Designing a minibinder for a DprA winged helix domain

A tryptophan on a helix is the most distinctive residue of this site on the DprA winged helix domain-containing protein from Hydrogenophaga. The target shown may be one domain of that protein, and the binder has 75 residues.

Target: MLYTKTPQAWSTLPHPDVLGREAHTVILMANGRRSLRELSLLIGSDVTDLAFELCESGYLQPAAPAAQEQLLNE

Starting binder: SESLIDAVEEDLRRLYRLLKKRGSSFSFFNSSSDAAFSRLLSRAVKKASKISDPDDKKKAIDKAIDAFADFVKSQ

Co-folded model of the target and the binder:
């Protein structure tokens, strides 16, 4: 699953204290082209559940199908 | 808008320092890496700050973040 930023995420980036450092960094690095594996490597822990929670809370959204196909081919 | 760019710049500097400390399997960092990082970040921030359209500015910020990610993976 690939995630990208929502307008809510962009509004939150100037405020790193709102969600805590790990959540903030996941939002920062989510661009529709980074796998959960790459995000987890950057954070230093498995962020699969955290990314889903951020999606359910409106900070992230699923990336377009074409971007997800590109990830699978790479 | 400049508040967003400043926040992203600070976040990338913090993440760079964290990756250096952790000794990430992703990358190996030295003093040459620090200079290259500073040039990359300065150029990306300057480019993004010149963009007035909010959507294009966000795209430029995401490109800066991509350039950062590619840089740390290449170290």
């Amino acid at each position: 699953m690939l995630y990208t930023k929502t307008p809510q995420a962009w509004s939150t980036l100037p405020h790193p204290d709102v969600l805590g450092r790990e959540a903030h960094t996941v939002i920062l690095m989510a661009n529709g082209r980074r796998s959960l594996r790459e995000l987890s490597l950057l954070i230093g822990s498995d962020v699969t559940d955290l990314a889903f929670e951020l999606c359910e809370s409106g900070y992230l959204q699923p990336a377009a199908p074409a971007a997800q196909e590109q990830l699978l081919n790479e | 808008s400049e508040s967003l760019i400043d926040a992203v710049e600070e976040d990338l500097r913090r993440l760079y320092r964290l990756l250096k400390k952790r000794g990430s399997s992703f990358s190996f960092f030295n003093s040459s890496s620090d200079a290259a990082f500073s040039r990359l970040l300065s150029r990306a921030v300057k480019k993004a700050s010149k963009i007035s359209d909010p959507d294009d500015k966000k795209k430029a910020i995401d490109k800066a973040i991509d350039a950062f990610a590619d840089f740390v993976k290449s170290q």

The tryptophan, target W10, forms a nonpolar surface with L13, P14, L28 and M29, bordered by charged K5, R33, R34 and E38. The binder meets it mainly through helices 1 and 3. All structures and binding effects here are computed, and none has been checked by experiment. Each trial modifies the working design, meaning the best so far, and is compared with it.

1. Q: Binder L4 in helix 1 rests against target W10, L13 and P14. What does L4→I do? A: Predicted binding is about the same, and L4 stays. Isoleucine keeps W10 and L13 but loses P14, which suggests that this particular contact matters little.

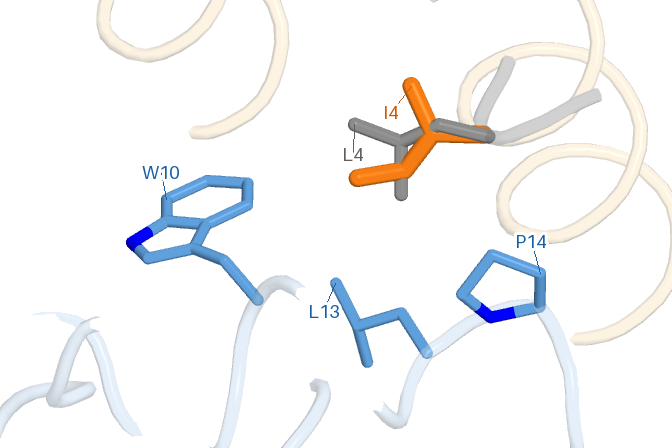
L4→I beside target W10, L13 and P14, with the old side chain gray, the new one orange and target residues blue. Here and below, any dashes link polar atoms that lie close in one sampled model; the text follows the consensus of the predictions, so the two can differ.

2. Q: In binder helix 3, I65 touches target L28 and M29, F68 touches M29, and K73 forms a salt bridge with E38. Loop residue S25 has no lasting contact. How do S25→G, I65→L, F68→V and K73→L fare together? A: The variant is a poorer predicted binder. L65 keeps the old partners, but V68 loses M29, L73 trades the salt bridge for target L42, and binder F26 leaves L42. Any of these losses could contribute.

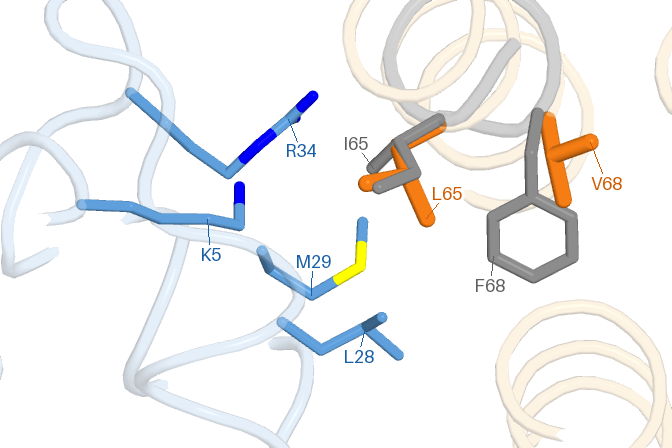
I65→L and F68→V with target K5, L28, M29 and R34.

3. Q: Binder D11 in helix 1 hydrogen-bonds to target H24 and touches L28, while F68 lies against M29. What follows from D11→H with F68→D? A: The pair is predicted to weaken binding greatly, and no reliable binding arrangement emerges. Placing a carboxylate beside nonpolar M29 may be costly, though the two substitutions cannot be separated.

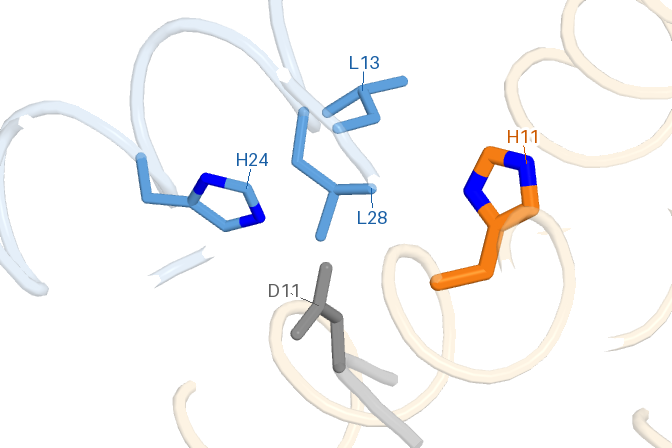
D11→H laid onto the earlier design's pose, near target L13, H24 and L28.

4. Q: Binder D62 in helix 3 forms a salt bridge with target K5 and leans on W10. Does D62→E make a difference? A: It is predicted to strengthen binding and enters the working design. E62 has the same partners, and binder F68 loses target M29, so the contacts alone do not explain the gain. The extra methylene may let the acid reach K5 more comfortably.

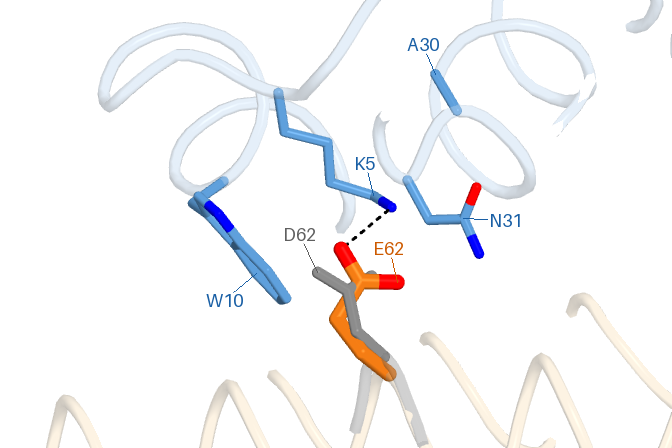
D62→E with target K5, W10, A30 and N31.

5. Q: Binder E62 now pairs with target K5 and touches W10. What happens with E62→W? A: The result is far inferior by the score, so E62 stays. The binder sits differently, with W62 against target R21. An indole cannot form the salt bridge and may be too bulky for the original spot.

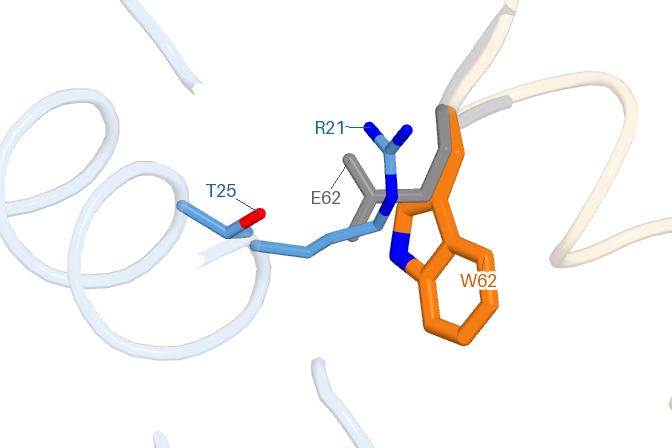
E62→W with target R21 and T25, the old binder laid onto the new pose.

6. Q: Along binder helix 1, A7 touches target P14, D11 meets H24 and L28, R14 grazes P16 and R21, and L15 lies on T25 and M29. What comes of A7→P, D11→N, R14→D and L15→R? A: The set is predicted to weaken binding. New hydrogen bonds join N11 to target T25 and R15 to the I43 backbone, but binder I61 loses target W10 and R22 loses its bond to the L41 backbone. Those losses, or strain from a proline within a helix, may outweigh the additions.

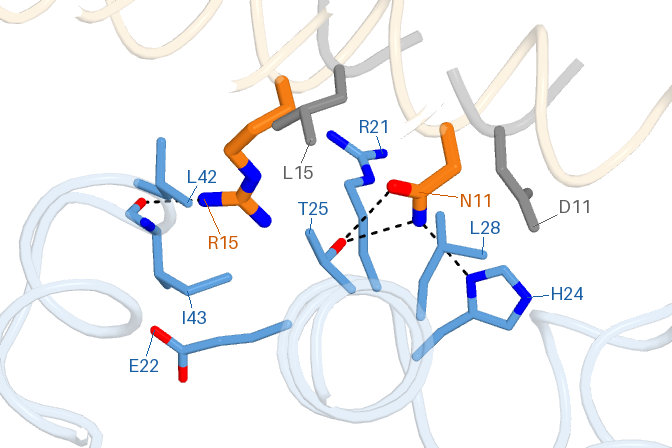
D11→N and L15→R near target H24, T25, L28 and I43.

7. Q: Binder L19 in helix 1 only brushes target L42, while E62 engages K5 and W10. How does L19→I with E62→P compare? A: It is a much poorer predicted binder, with no dependable placement on the target. Proline is the likelier cause, since it removes the charge facing K5 and can distort helix 3.

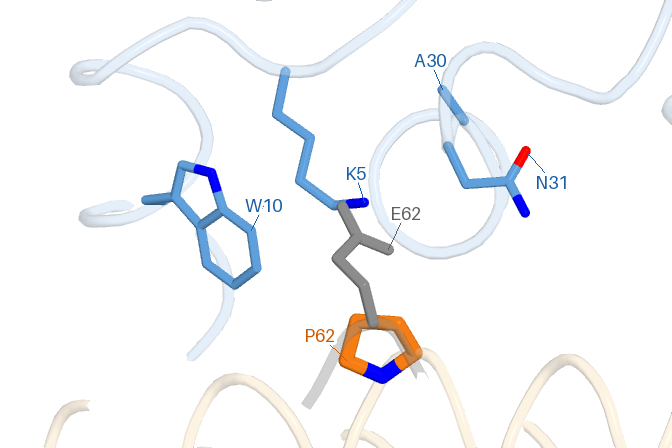
E62→P with target K5, W10, A30 and N31.

8. Q: Binder D66 in helix 3 hydrogen-bonds to target N31 and forms salt bridges with R33 and R34. E62 and K73 pair with target K5 and E38, and L4 touches W10, L13 and P14. What do L4→F, E62→G, D66→K and K73→N do? A: They are predicted to weaken binding sharply, leaving the complex uncertain. Plausibly, too much charge pairing goes at once, and K66 would face positively charged arginines.

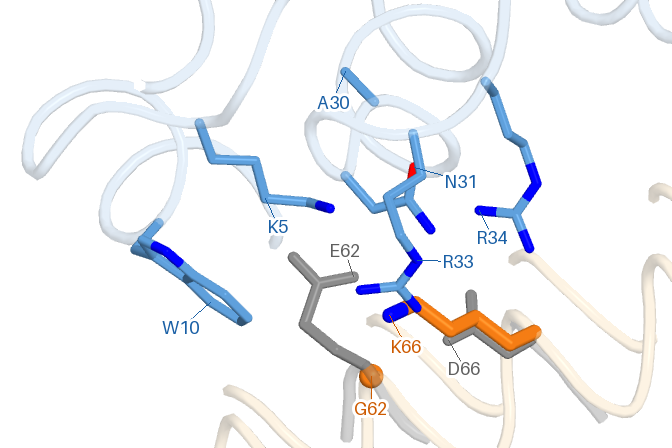
D66→K and E62→G laid onto the earlier design's pose, near target K5, W10, N31, R33 and R34.

9. Q: Binder L12 and L19 in helix 1 graze target L28 and L42 respectively. In helix 3, K58 lies on target W10, and I65 on L28 and M29. What about L12→F, L19→F, K58→I and I65→A? A: The variant is inferior by the score. F12 settles against L28, I58 keeps W10, and A65 keeps M29 while its backbone bonds to target R34. However, A65 loses L28, F19 has no stable partner and binder L4 leaves W10. No single cause stands out.

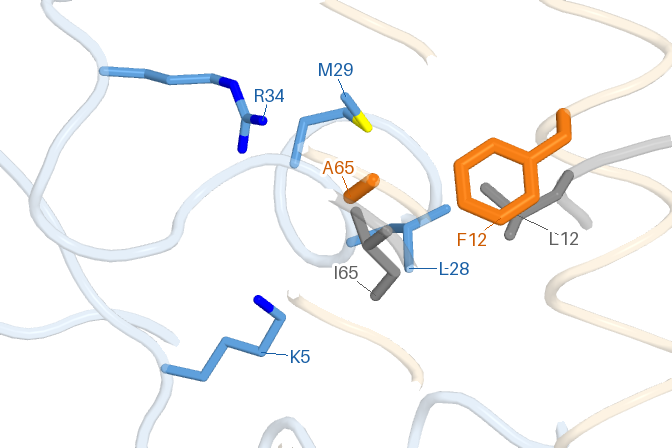
I65→A and L12→F with target K5, L28, M29 and R34.

10. Q: Binder E62 contacts target K5 and W10, and K73 pairs with E38. What is the effect of E62→I plus K73→R? A: This is a far poorer predicted binder, and its position on the target is unresolved. Arginine preserves the positive charge, so suspicion falls mainly on isoleucine, which cannot pair with K5.

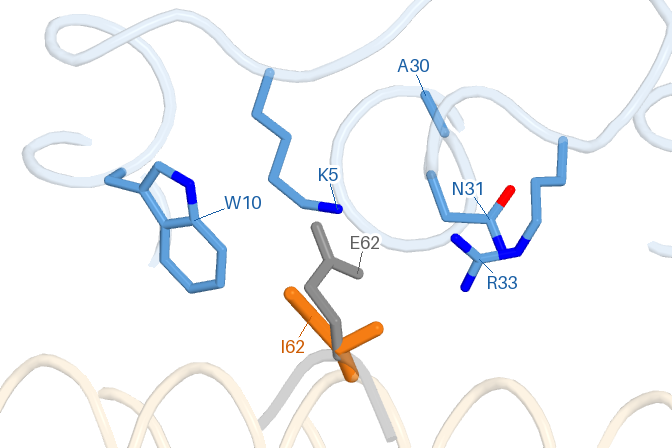
E62→I with target K5, W10, A30, N31 and R33.

11. Q: Binder A7 touches target P14, K58 touches W10, E62 meets K5 and W10, and A69 in helix 3 skims M29 and R34. Where do A7→E, K58→N, E62→Q and A69→G lead? A: They are predicted to weaken binding. Each position keeps its neighbors, but Q62 offers K5 a hydrogen bond in place of a salt bridge, and binder D66 loses its bridge to target R33. Reduced charge pairing is a reasonable explanation.

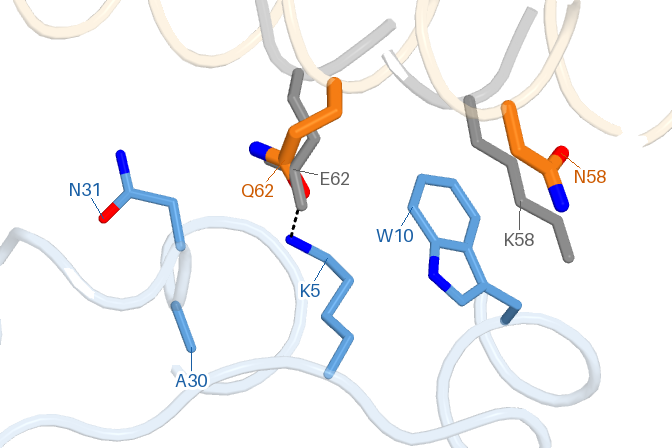
E62→Q and K58→N with target K5, W10, A30 and N31.

12. Q: Binder A7 sits against target P14. What does A7→V do alone? A: It is about level by the score, and A7 stays. Valine also reaches target P16, and binder L19 and F68 gain packing on L42 and M29, while D11 loses L28. Added contact need not mean stronger predicted binding.

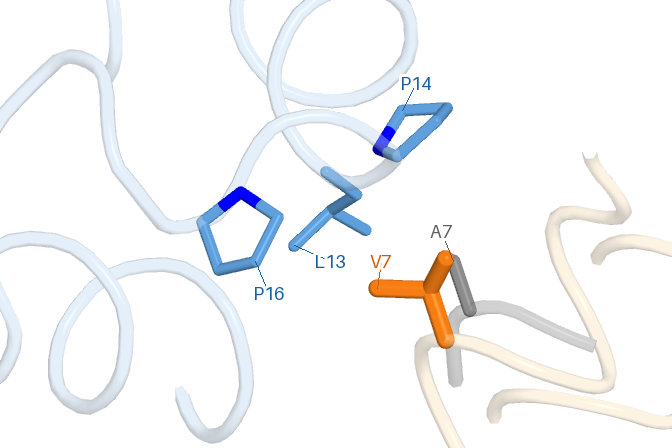
A7→V with target L13, P14 and P16.

13. Q: Binder A7 touches target P14, R14 grazes P16 and R21, K58 lies on W10, and D66 bonds to N31, R33 and R34. How do A7→F, R14→K, K58→G and D66→W fare? A: The variant is far inferior by the score and has no trustworthy binding geometry. Losing the acid beside the arginines is a likely contributor, though glycine may also loosen helix 3 and uncover W10.

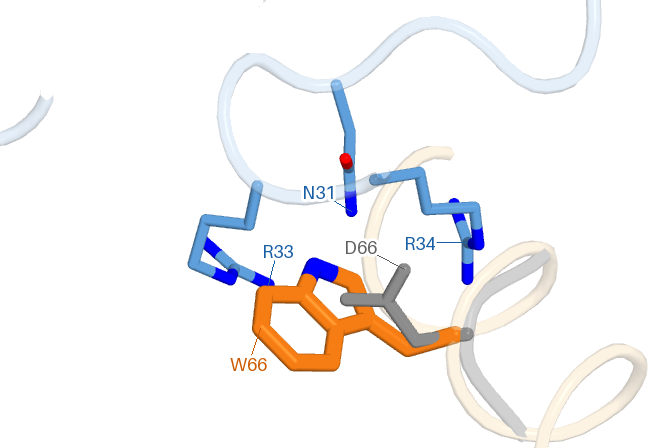
D66→W laid onto the earlier design's pose, near target N31, R33 and R34.

14. Q: Binder S24 in a loop and S32 in helix 2 make no persistent contact with the target. Do S24→A and S32→A matter? A: The variant is a better predicted binder, and both substitutions join E62 in the working design. Neither alanine holds a target contact, so the interface offers no explanation. Alanine favors helices more than serine does, and A32 might steady the binder's fold.

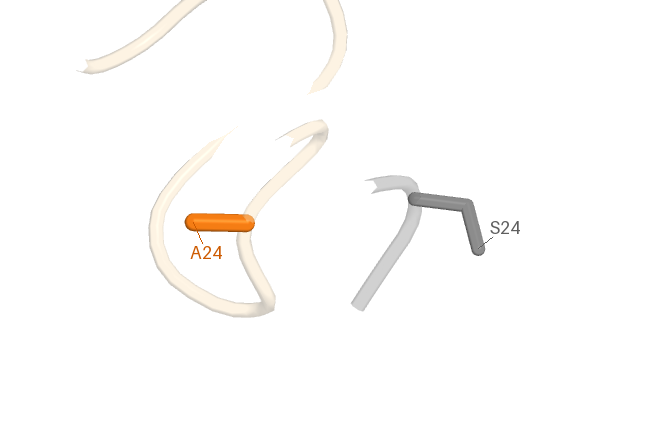
S24→A, the old binder laid onto the new pose, with no target residue near enough to draw.

15. Q: Binder D11 hydrogen-bonds to target H24, K58 touches W10, and I65 touches L28 and M29, while K63 in helix 3 has no regular target partner. What results from D11→A, K58→R, K63→R and I65→A? A: The set is superior by the score and is carried forward. A11 only brushes H24, T25 and L28, R58 keeps W10, A65 keeps M29, and R63 remains free. Binder A7, L12 and R22 gain packing on target P16, L28 and G44 respectively, while L4 loses W10. Smaller side chains may let the helices settle closer, but I65→A also appears in the poorer variant of trial 9, so the credit belongs to the combination.

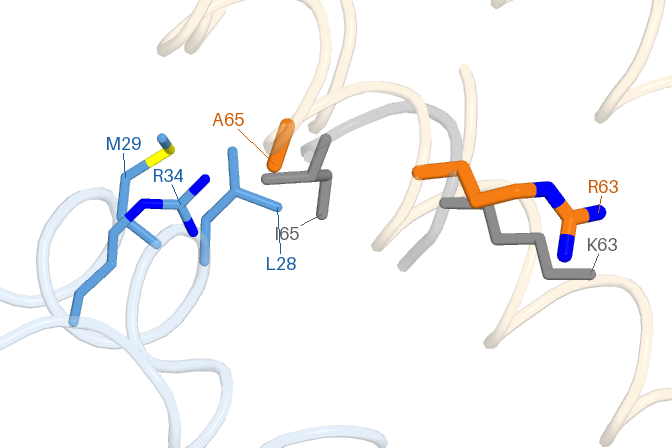
I65→A and K63→R with target L28, M29 and R34.

16. Q: Binder A7 now touches target P14 and P16, E62 meets K5, W10 and N31, D66 bonds to N31, R33 and R34, and A69 rests on L42. What do A7→W, E62→Q, D66→Q and A69→Q bring? A: They are predicted to weaken binding greatly, and no convincing complex emerges. Neutral amides cannot replace the salt bridges, and larger residues at 7 and 69 may crowd the interface.

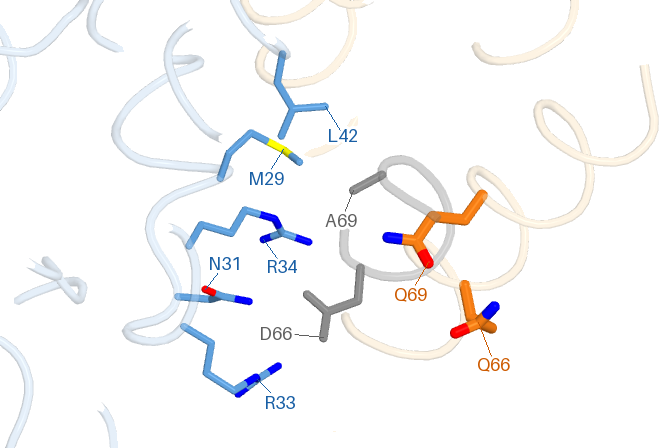
A69→Q and D66→Q laid onto the earlier design's pose, near target M29, N31, R33, R34 and L42.

The best design overall comes from trial 15 and carries D11→A, S24→A, S32→A, K58→R, D62→E, K63→R and I65→A. It is a far better predicted binder than the start, with a confidently modeled interface.

Final binder: SESLIDAVEEALRRLYRLLKKRGASFSFFNSASDAAFSRLLSRAVKKASKISDPDDKRKAIERAADAFADFVKSQ

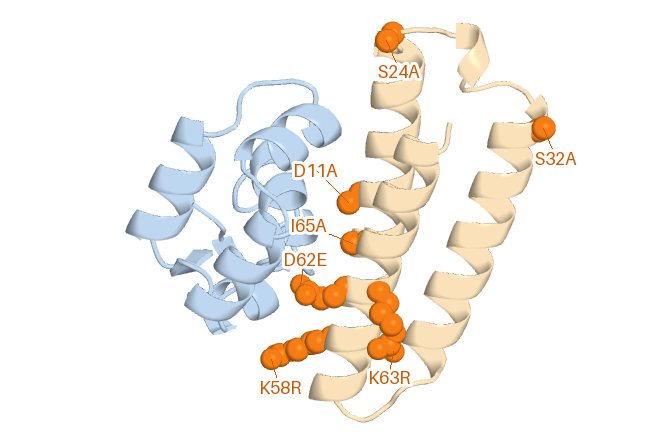
The final complex, with the target pale blue, the binder pale orange and side chains that differ from the start as orange spheres.

The predictions favor acids on binder helix 3 facing the target's positive residues. Glutamate at 62, against target K5 and W10, has the clearest support because single substitutions test it. Aspartate at 66 serves target N31, R33 and R34, and lysine at 73 pairs with E38, although the evidence for both comes from combined substitutions.

Around these charges, the favored design uses nonpolar packing: binder R58, through its long side chain, and I61 cover target W10, L4 and A7 line the stretch from L13 to P16, V8 and L12 meet L28, and L15 meets T25. Small alanines at binder 65 and 69 fit against target M29 and L42, and binder R22 bonds to the backbone of I43 and G44. The predictions argue against removing or reversing the negative charge at 62 or 66, against tryptophan at either position and, more tentatively, against proline within the contacting helices.